# Fitting a minibinder to the strand and helix of a Roadblock domain

An exposed β-strand beside a helix poses two chemical problems for a binder. The strand offers backbone groups that need precisely aligned hydrogen-bond partners, while the neighboring hydrophobic surface must be covered by side chains of suitable shape, without stranding a charge away from water. The target here, an archaeal Roadblock/LAMTOR2 domain-containing protein, presented such a site to an 86-residue minibinder.

Target sequence: MPPATISMTPLHLQLIVPMRILETLRSDASASLAVIIDIEALPIFTSPSGSDASAISGRWAALMQSLAPVSQKSASGPMEELVISGTEGEVIASRLGDSHWLLLVVDDKSMLGRAKYAIAESKSLLQRKL

Starting binder sequence: MSEPEPEEITIEEFEEELEELAEEAEEPDTELLEVFIRMKDAPSDAMLYAAAIRLDAEGTFRWAMLMESPDGEERLAYAGSVTVPL

Structure prediction before any mutation:
């Protein structure tokens, strides 16, 4: 979905554009929840809009942060993507630039490939609009 | 930092830790998680594997991790934990 430029003020457009990209991404991935978190693990955009993602965001960020020092020993750069599998479904965490992460909750494991593809298609645009 | 540094363990200790995590995950209000991690600059399909369990309602994760070098010459294992701030 292209950015909405019609009848929007510049400030309003800045707030809507990442949300529209995120909503399209969630739909394309068949995900039940999509969240962009900042470096402090605060959810700054959620889809569906109005979702309470604070606890889930903090939980996954804490796990990622605990694993990061060990992962750096691999000499392969920072963590780029995590696929977290549990009884409540699948979570894909994908890095967005230096200071954000995308979290995508995928209830149907058969959709993981589709979800990864949707992330790859949207990643650069999301990074530019954040 | 409030979190202890992860401890390097042997591969045999990693396998034992996985069995313990799986047994603990049979308890109510716990869950075994499997995590596959892709690194940004990996020269191939190298990835990290972690198994983690959330141990209580406070969101404490106890985890064990296995790493392989990109060329497959070395395997390293670690264990650690983290409590999610409330």
């Amino acid at each position: 979905m292209p950015p909405a430029t019609i009848s929007m003020t510049p400030l309003h457009l800045q707030l809507i554009v990442p949300m529209r990209i995120l909503e399209t991404l969630r739909s394309d991935a068949s995900a039940s929840l999509a969240v962009i978190i900042d470096i402090e693990a605060l959810p700054i955009f959620t889809s569906p809009s109005g979702s309470d993602a604070s606890a889930i965001s903090g939980r996954w960020a804490a796990l990622m942060q605990s694993l990061a020092p060990v992962s750096q020993k691999s000499a392969s750069g920072p963590m780029e993507e995590l696929v977290i599998s549990g009884t409540e479904g699948e979570v894909i965490a994908s890095r967005l630039g230096d200071s954000h992460w995308l979290l995508l909750v995928v209830d149907d494991k058969s959709m993981l490939g589709r979800a990864k593809y949707a992330i790859a298609e949207s990643k650069s645009l999301l990074q530019r609009k954040l | 930092m409030s979190e202890p540094e992860p401890e390097e363990i042997t591969i045999e200790e990693f396998e034992e830790e996985l069995e313990e995590l799986a047994e603990e995950a049979e308890e109510p209000d716990t869950e075994l998680l499997e995590v596959f991690i892709r690194m940004k600059d990996a020269p191939s399909d190298a990835m990290l594997y972690a198994a983690a369990i959330r141990l209580d309602a406070e969101g404490t994760f106890r985890w064990a991790m296995l790493m392989e070098s990109p060329d497959g010459e070395e395997r390293l294992a670690y264990a650690g934990s983290v409590t999610v701030p409330l």

All structures and binding changes described here were computed from modelled interfaces, and none was measured.

In the starting model, the binder's first strand paired with the target strand running from Glu80 to Gly86, and the backbone hydrogen bonds continued into the target loop at Ser76 and Pro78. The binder's third and fourth strands lay against the target helix spanning Arg59 to Lys73. Each mutant was built from, and compared with, the best design so far, called the incumbent.

## 1. L48I

The L48I substitution lowered predicted affinity, and the starting design remained the incumbent. Neither leucine nor isoleucine at this position in the binder's second strand touched the target consistently, so the contacts did not explain the loss. Isoleucine branches closer to the backbone and may have fitted less well within the binder itself.

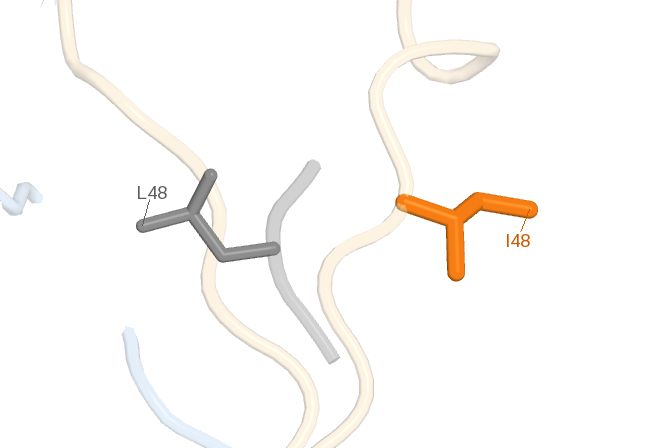
L48I, with the old binder overlaid on the new pose, shows the old side chain in gray and the new in orange; target residues, blue in these close-ups, are too distant to appear. The close-ups each come from a single predicted structure, whose polar contacts are dashed; a bond that most other predictions lack is treated as absent in the text.

## 2. E31D/P70L

The predicted consequence of E31D/P70L was weakened binding, and the pair was dropped. In the binder's first strand, Asp31 preserved the hydrogen bonds that Glu31 had made to target Thr87 and avoided the nearby like charge of target Glu88. Binder Pro70, in a loop, had only grazed target Ser74 and Ser76, and leucine made no lasting contact. Losing proline's rigidity might have mattered, but the two effects could not be separated.

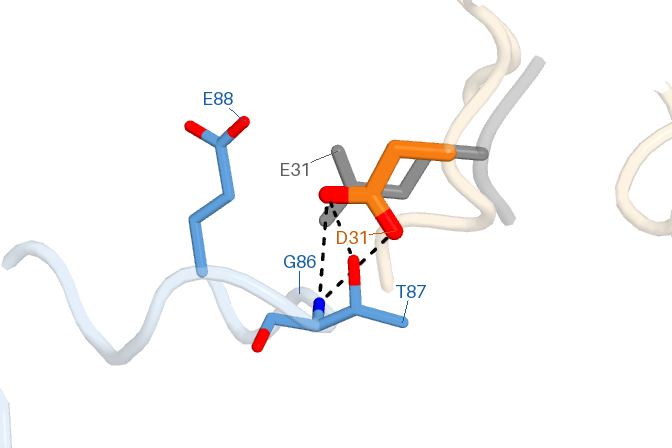
E31D is shown with target Gly86, Thr87 and Glu88.

## 3. Y78N

According to the prediction, the Y78N mutant bound less well than the incumbent and was discarded. From the binder's fourth strand, Tyr78 had rested against Val70 and Lys73 of the target helix. Asparagine reached neither, and binder Trp63 also lost its hydrogen bond to target Ser66. A broad ring can cover both a valine and the hydrocarbon stem of a lysine, which a short amide was probably unable to do.

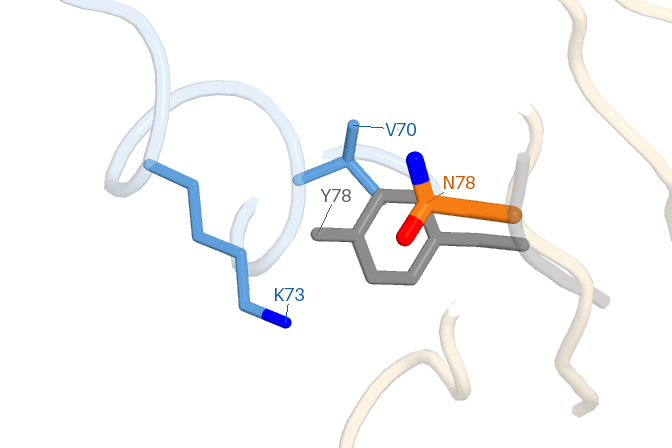
Y78N is shown with target Val70 and Lys73.

## 4. L48S

The L48S mutant showed essentially unchanged predicted binding, so the incumbent stayed. Serine, like leucine, made no persistent contact with the target. The salt bridge from binder Arg38 to target Glu81 disappeared without evident cost. Since serine was tolerated, the earlier penalty for isoleucine more likely reflected its shape than any need for leucine.

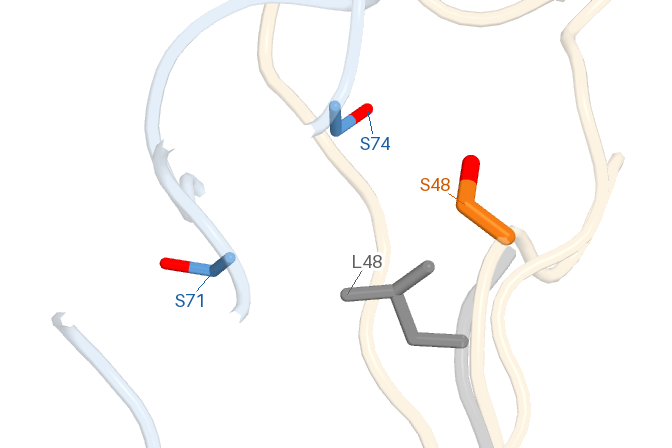
L48S is shown with target Ser71 and Ser74.

## 5. M39S/K40I

Together, M39S/K40I reduced predicted affinity and were not retained. At the end of the binder's first strand, Met39 had nestled among target Ser71, Ser76, Pro78 and Met79, whereas serine touched only Ser76. In the following loop, Ile40 kept the backbone hydrogen bond to target Pro78, but set a nonpolar side chain against target Glu80 and removed a positive charge. This mutant alone could not show which substitution was responsible.

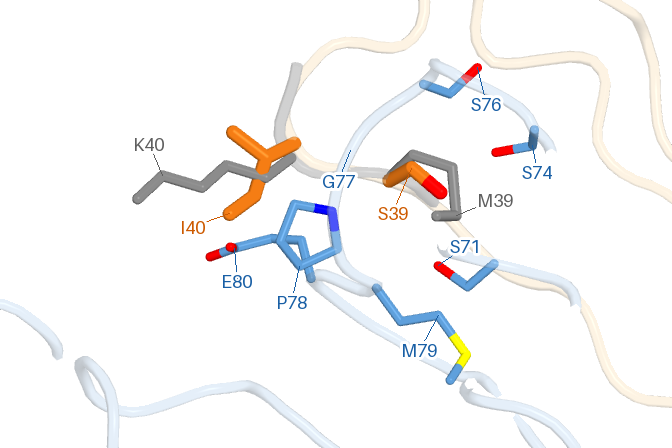
M39S/K40I is shown with target Ser71, Ser74 and the stretch from Ser76 to Glu80.

## 6. V35D

The consequence of V35D was a large loss of predicted binding, and valine was kept. Binder Val35, in the middle of the paired strand, had fitted against target Leu82 and Ile84. Aspartate lost Leu82 and lay against Val83 and Ile84 instead. The likely cost was that of removing a carboxylate from water among hydrocarbon side chains, compounded by aspartate's poor tendency to form strands.

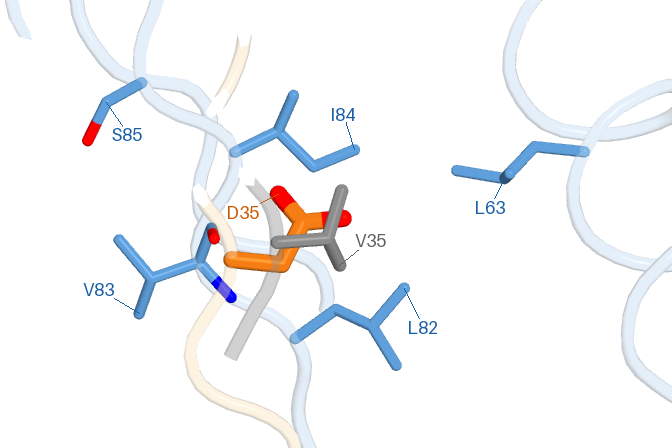
V35D is shown with target Leu63 and the strand from Leu82 to Ser85.

## 7. E31D/F61E

The E31D/F61E mutant was predicted to bind more weakly than the incumbent and was set aside. Binder Asp31 again maintained the hydrogen bonds to target Thr87. In the binder's third strand, Phe61 had covered target Arg59, Trp60 and Leu63, and glutamate exchanged all that packing for a salt bridge to Arg59. An ion pair was plausibly poor compensation for the buried ring, although E31D, never tested alone, could also have contributed.

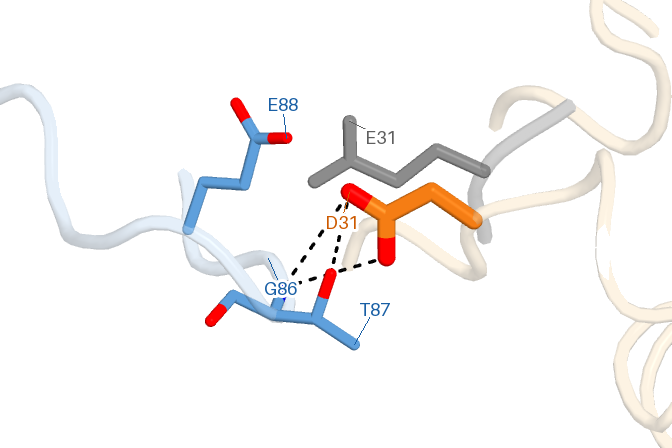
The E31D substitution of this pair is shown with target Gly86, Thr87 and Glu88.

## 8. M39F

The M39F mutant showed much stronger predicted binding and became the incumbent. Binder Phe39 retained methionine's contacts with target Ser71, Ser76 and Met79, gave up Pro78 and reached Val70 on the helix. Elsewhere, binder Glu5 formed a salt bridge with target Lys73, Lys40 met target Glu80, and Leu48 met target Leu67. The gain belonged to this one substitution, but the contacts did not establish whether it arose from the ring itself or from a wider adjustment after methionine was removed.

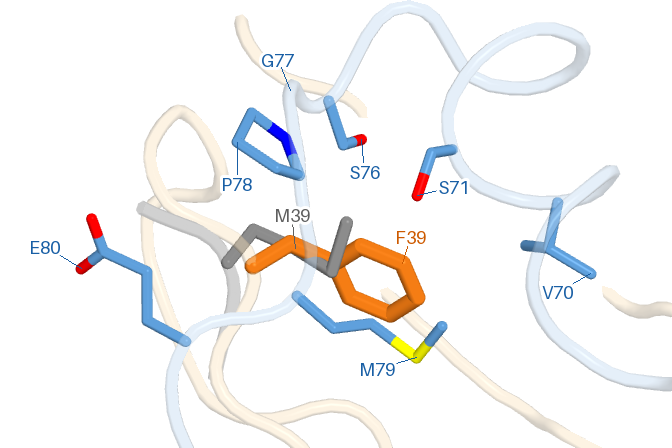
M39F is shown with target Val70, Ser71 and the stretch from Ser76 to Glu80.

## 9. R54Y/W63N

R54Y/W63N lowered predicted affinity sharply, leaving the M39F design as the incumbent. Position 54, in the binder's second strand, was peripheral: arginine had brushed target Thr87, and tyrosine brushed target Arg59. In the third strand, Asn63 preserved tryptophan's hydrogen bond to target Ser66 but lost its packing against target Leu67. The missing indole surface was the more obvious suspect, though the paired substitutions left this unproven.

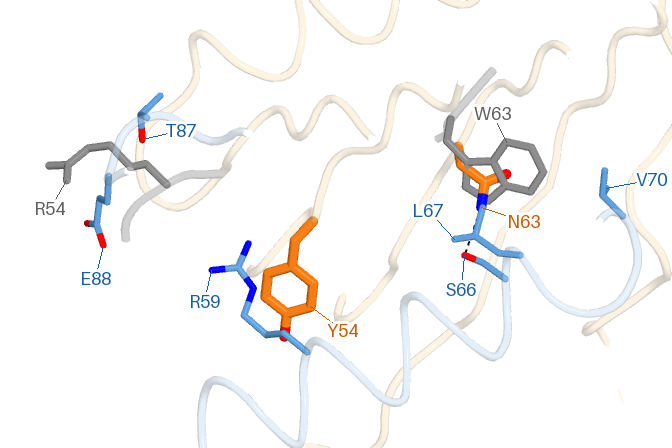
R54Y/W63N is shown with target Arg59, Ser66, Leu67, Val70, Thr87 and Glu88.

## 10. E34I

The computed consequence of E34I was weakened binding, and it was not carried forward. Both residues made the same backbone hydrogen bond from the binder's first strand to target Ser85. The binder nevertheless shifted on the target, and its Phe39 lost contact with target Val70 and Ser71. The local contacts did not explain the shift, but evidently a residue that bonded through its backbone was not necessarily free to vary.

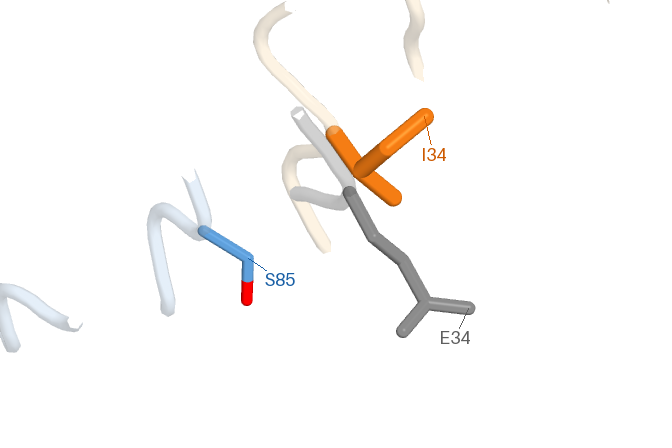
E34I is shown with target Ser85.

## 11. L76P

According to the prediction, L76P bound far less well than the incumbent, and it was rejected. Leu76, in the binder's fourth strand, had leaned against target Ser74, a contact that proline did not maintain. Proline lacks a backbone amide hydrogen and fits poorly within a sheet. Distortion of the binder therefore seemed a likelier cause than the small lost contact, especially as binder Phe39 and Val82 also lost contacts with the target helix.

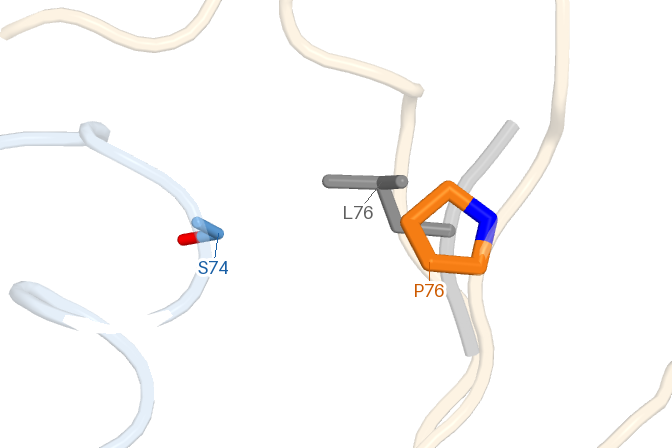
L76P is shown with target Ser74.

## 12. E3I

The E3I mutant showed about the same predicted binding as the incumbent and was not adopted. Glu3, in the binder's N-terminal tail, had no regular partner on the target, whereas isoleucine settled against target Gln65. Touching a polar helix residue from a presumably flexible tail may have buried too little surface to matter.

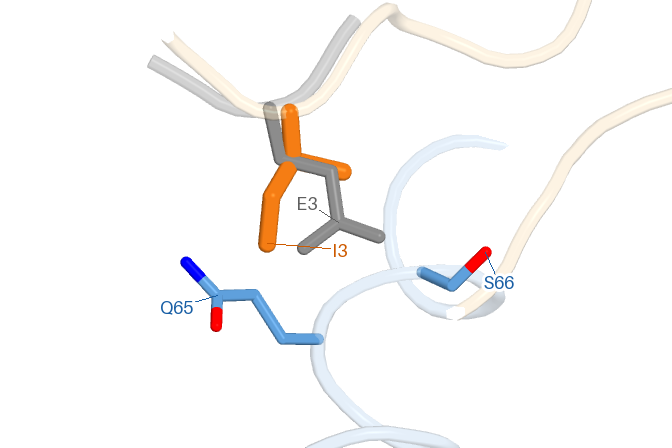
E3I is shown with target Gln65 and Ser66.

## 13. F39S

F39S left predicted affinity roughly unchanged, and the incumbent kept its phenylalanine. Binder Ser39 lost the ring's contacts with target Val70, Ser71 and Met79, but stayed against Ser76 and made a hydrogen bond to the backbone of Gly77. Binder Leu33 also regained contact with target Trp60 and Ile84.

An aromatic ring was thus not required at position 39, where polar bonding to the target loop apparently served as well. The result also cast suspicion on K40I for the loss in mutant 5, which had carried the same serine.

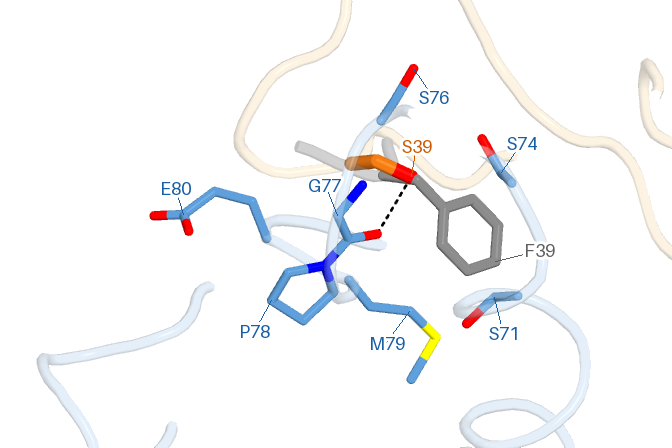
F39S is shown with target Ser71, Ser74 and the stretch from Ser76 to Glu80.

## 14. E34Q/R38Y

The predicted consequence of E34Q/R38Y was greatly weakened binding, and both were discarded. These first-strand binder positions kept their backbone hydrogen bonds, Gln34 to target Ser85 and Tyr38 to target Glu80 and Glu81. Tyrosine even added packing against target Val83 and a hydrogen bond to target Lys116.

The local contacts therefore did not account for the loss. Removing a positive charge beside the target's glutamates might have hurt, but so might replacing binder Glu34, as mutant 10 had suggested.

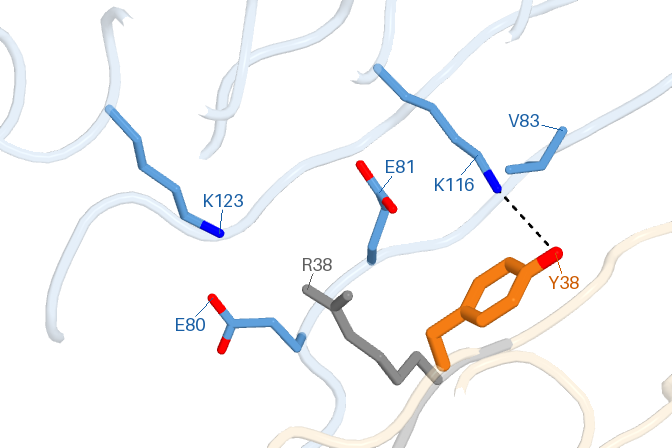
R38Y is shown with target Glu80, Glu81, Val83, Lys116 and Lys123.

## 15. W63L

The W63L mutant was predicted to bind much more weakly than the incumbent, so tryptophan stayed. Binder Leu63 touched target Ser66 but could not hydrogen-bond to it, and it failed to reach target Leu67. This single substitution showed that the position mattered in its own right. Asparagine had offered the hydrogen bond without the bulk, and leucine offered a smaller hydrophobic group without the bond. Tryptophan probably suited the site because its indole supplied both reach and a donor.

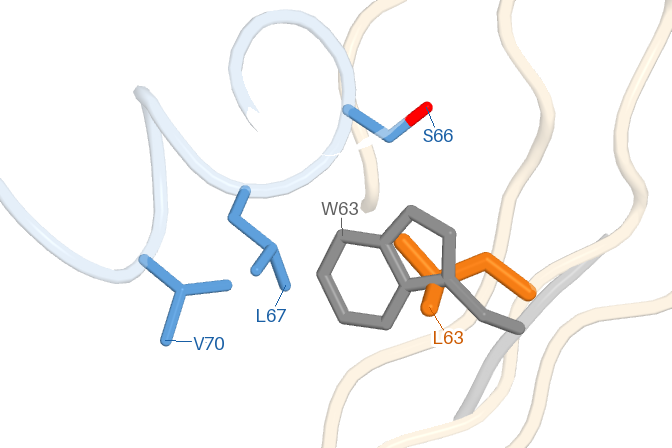
W63L is shown with target Ser66, Leu67 and Val70.

## 16. K40R

The K40R mutant showed no clear change in predicted binding and did not displace the incumbent. Binder Arg40 preserved the backbone hydrogen bond to target Pro78 and the packing against Pro78 and Glu80. It added a salt bridge to Glu80 but also approached target Arg95, so attraction and repulsion may have cancelled.

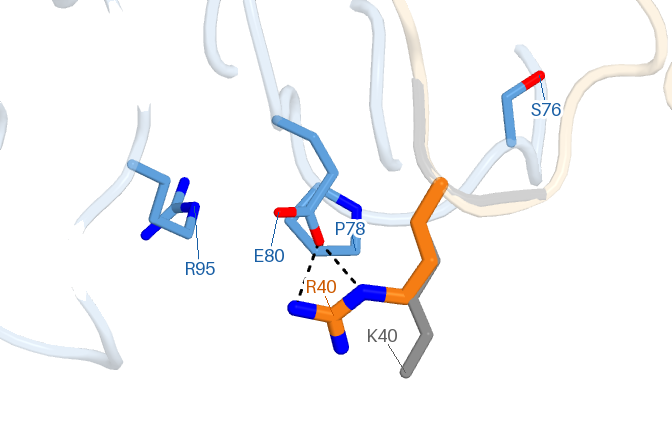
K40R is shown with target Ser76, Pro78, Glu80 and Arg95.

## 17. E3I/F39R

E3I/F39R raised predicted affinity, and this mutant became the incumbent. Binder Ile3 lay against target Gln65 and Ser66, while Met1 of the same tail reached target Ala62. Binder Arg39 gave up the ring's contacts with target Val70, Ser71 and Met79, instead running along Ser76 and Pro78 and hydrogen-bonding to Ser74.

Arginine's long stem and polar tip plausibly suited this serine-rich loop. Because E3I alone had been neutral, the gain pointed to Arg39 or to the combination, but arginine was not tested separately.

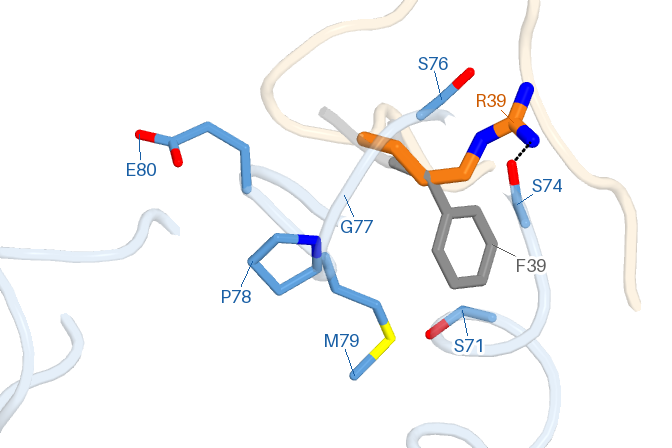
F39R is shown with target Ser71, Ser74 and the stretch from Ser76 to Glu80.

## 18. V84L

The consequence of V84L was a steep fall in predicted binding, and the incumbent stood. Val84, in the binder's C-terminal loop, had no stable target contact in the incumbent. Leucine reached target Arg59, but binder Arg54 lost its packing against that residue and binder Leu33 lost target Trp60. The longer side chain may have disturbed the fit at this end of the helix, although the size of the penalty was not well explained.

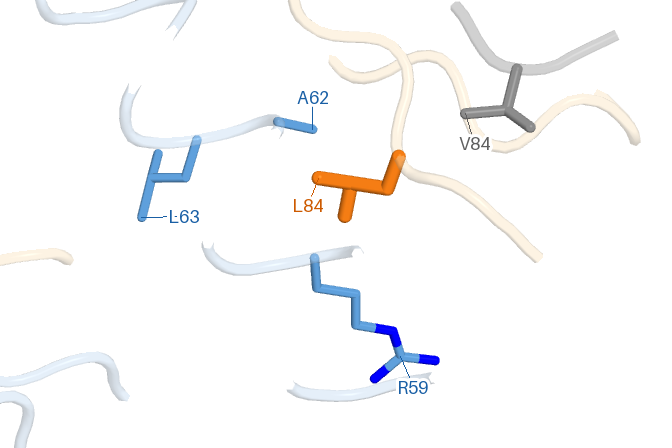
V84L is shown with target Arg59, Ala62 and Leu63, with the old binder overlaid on the new pose.

## 19. E58K/F61L

According to the prediction, E58K/F61L bound far less well than the incumbent, and it was not kept. Binder Leu61 still touched target Leu63 but lost the ring's contacts with Arg59 and Trp60. In the preceding binder loop, Glu58 had only skimmed target Arg59, and lysine made no lasting contact. The backbone hydrogen bond from binder Ala57 to that arginine vanished too. Reduced packing and a charge reversal near the arginine were both plausible causes.

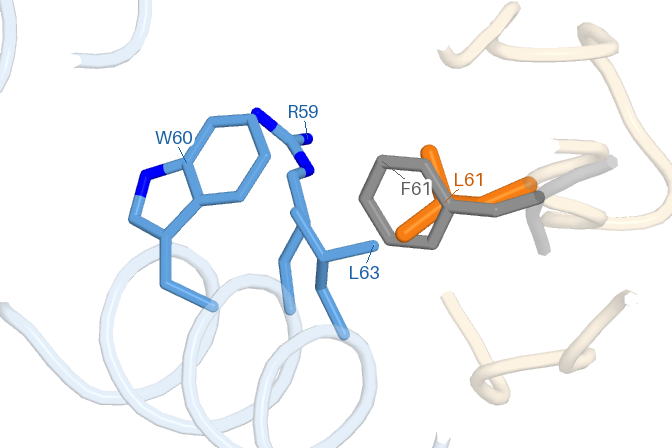
F61L is shown with target Arg59, Trp60 and Leu63.

## The resulting design

The best design was mutant 17, which differed from the start by E3I/M39R, having reached arginine by way of phenylalanine. Its interface was modelled with confidence, and its predicted binding was far stronger than that of the starting design.

Final binder sequence: MSIPEPEEITIEEFEEELEELAEEAEEPDTELLEVFIRRKDAPSDAMLYAAAIRLDAEGTFRWAMLMESPDGEERLAYAGSVTVPL

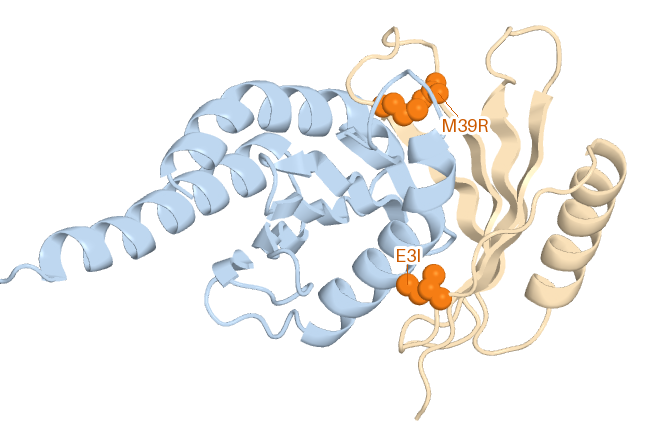
The whole final complex is shown with the target in pale blue, the binder in pale orange and the side chains that differ from the start as orange spheres.

## What this target wants from a binder

The predictions favored a binder that paired its first strand with the target's, using the backbone of binder residues 34, 36 and 38, and kept a nonpolar residue such as Val35 against target Leu82 and Ile84. Along the target helix they favored large aromatic side chains: binder Trp63 at Ser66 and Leu67, Tyr78 at Val70 and Lys73, and probably Phe61 at Arg59, Trp60 and Leu63, though that position was only changed alongside another.

Binder position 39, facing the target's serine-rich loop, accepted varied chemistry. Phenylalanine and serine were both preferred to methionine, and arginine did best in the company of Ile3. Lysine and arginine served about equally at binder position 40.

The predictions disfavored a charge at binder position 35, proline at 76, smaller replacements for the helix-facing aromatics, and isoleucine at 34 or 48 or leucine at 84. They also gave little reason to trade established packing for a salt bridge, or to assume that an added contact would strengthen binding.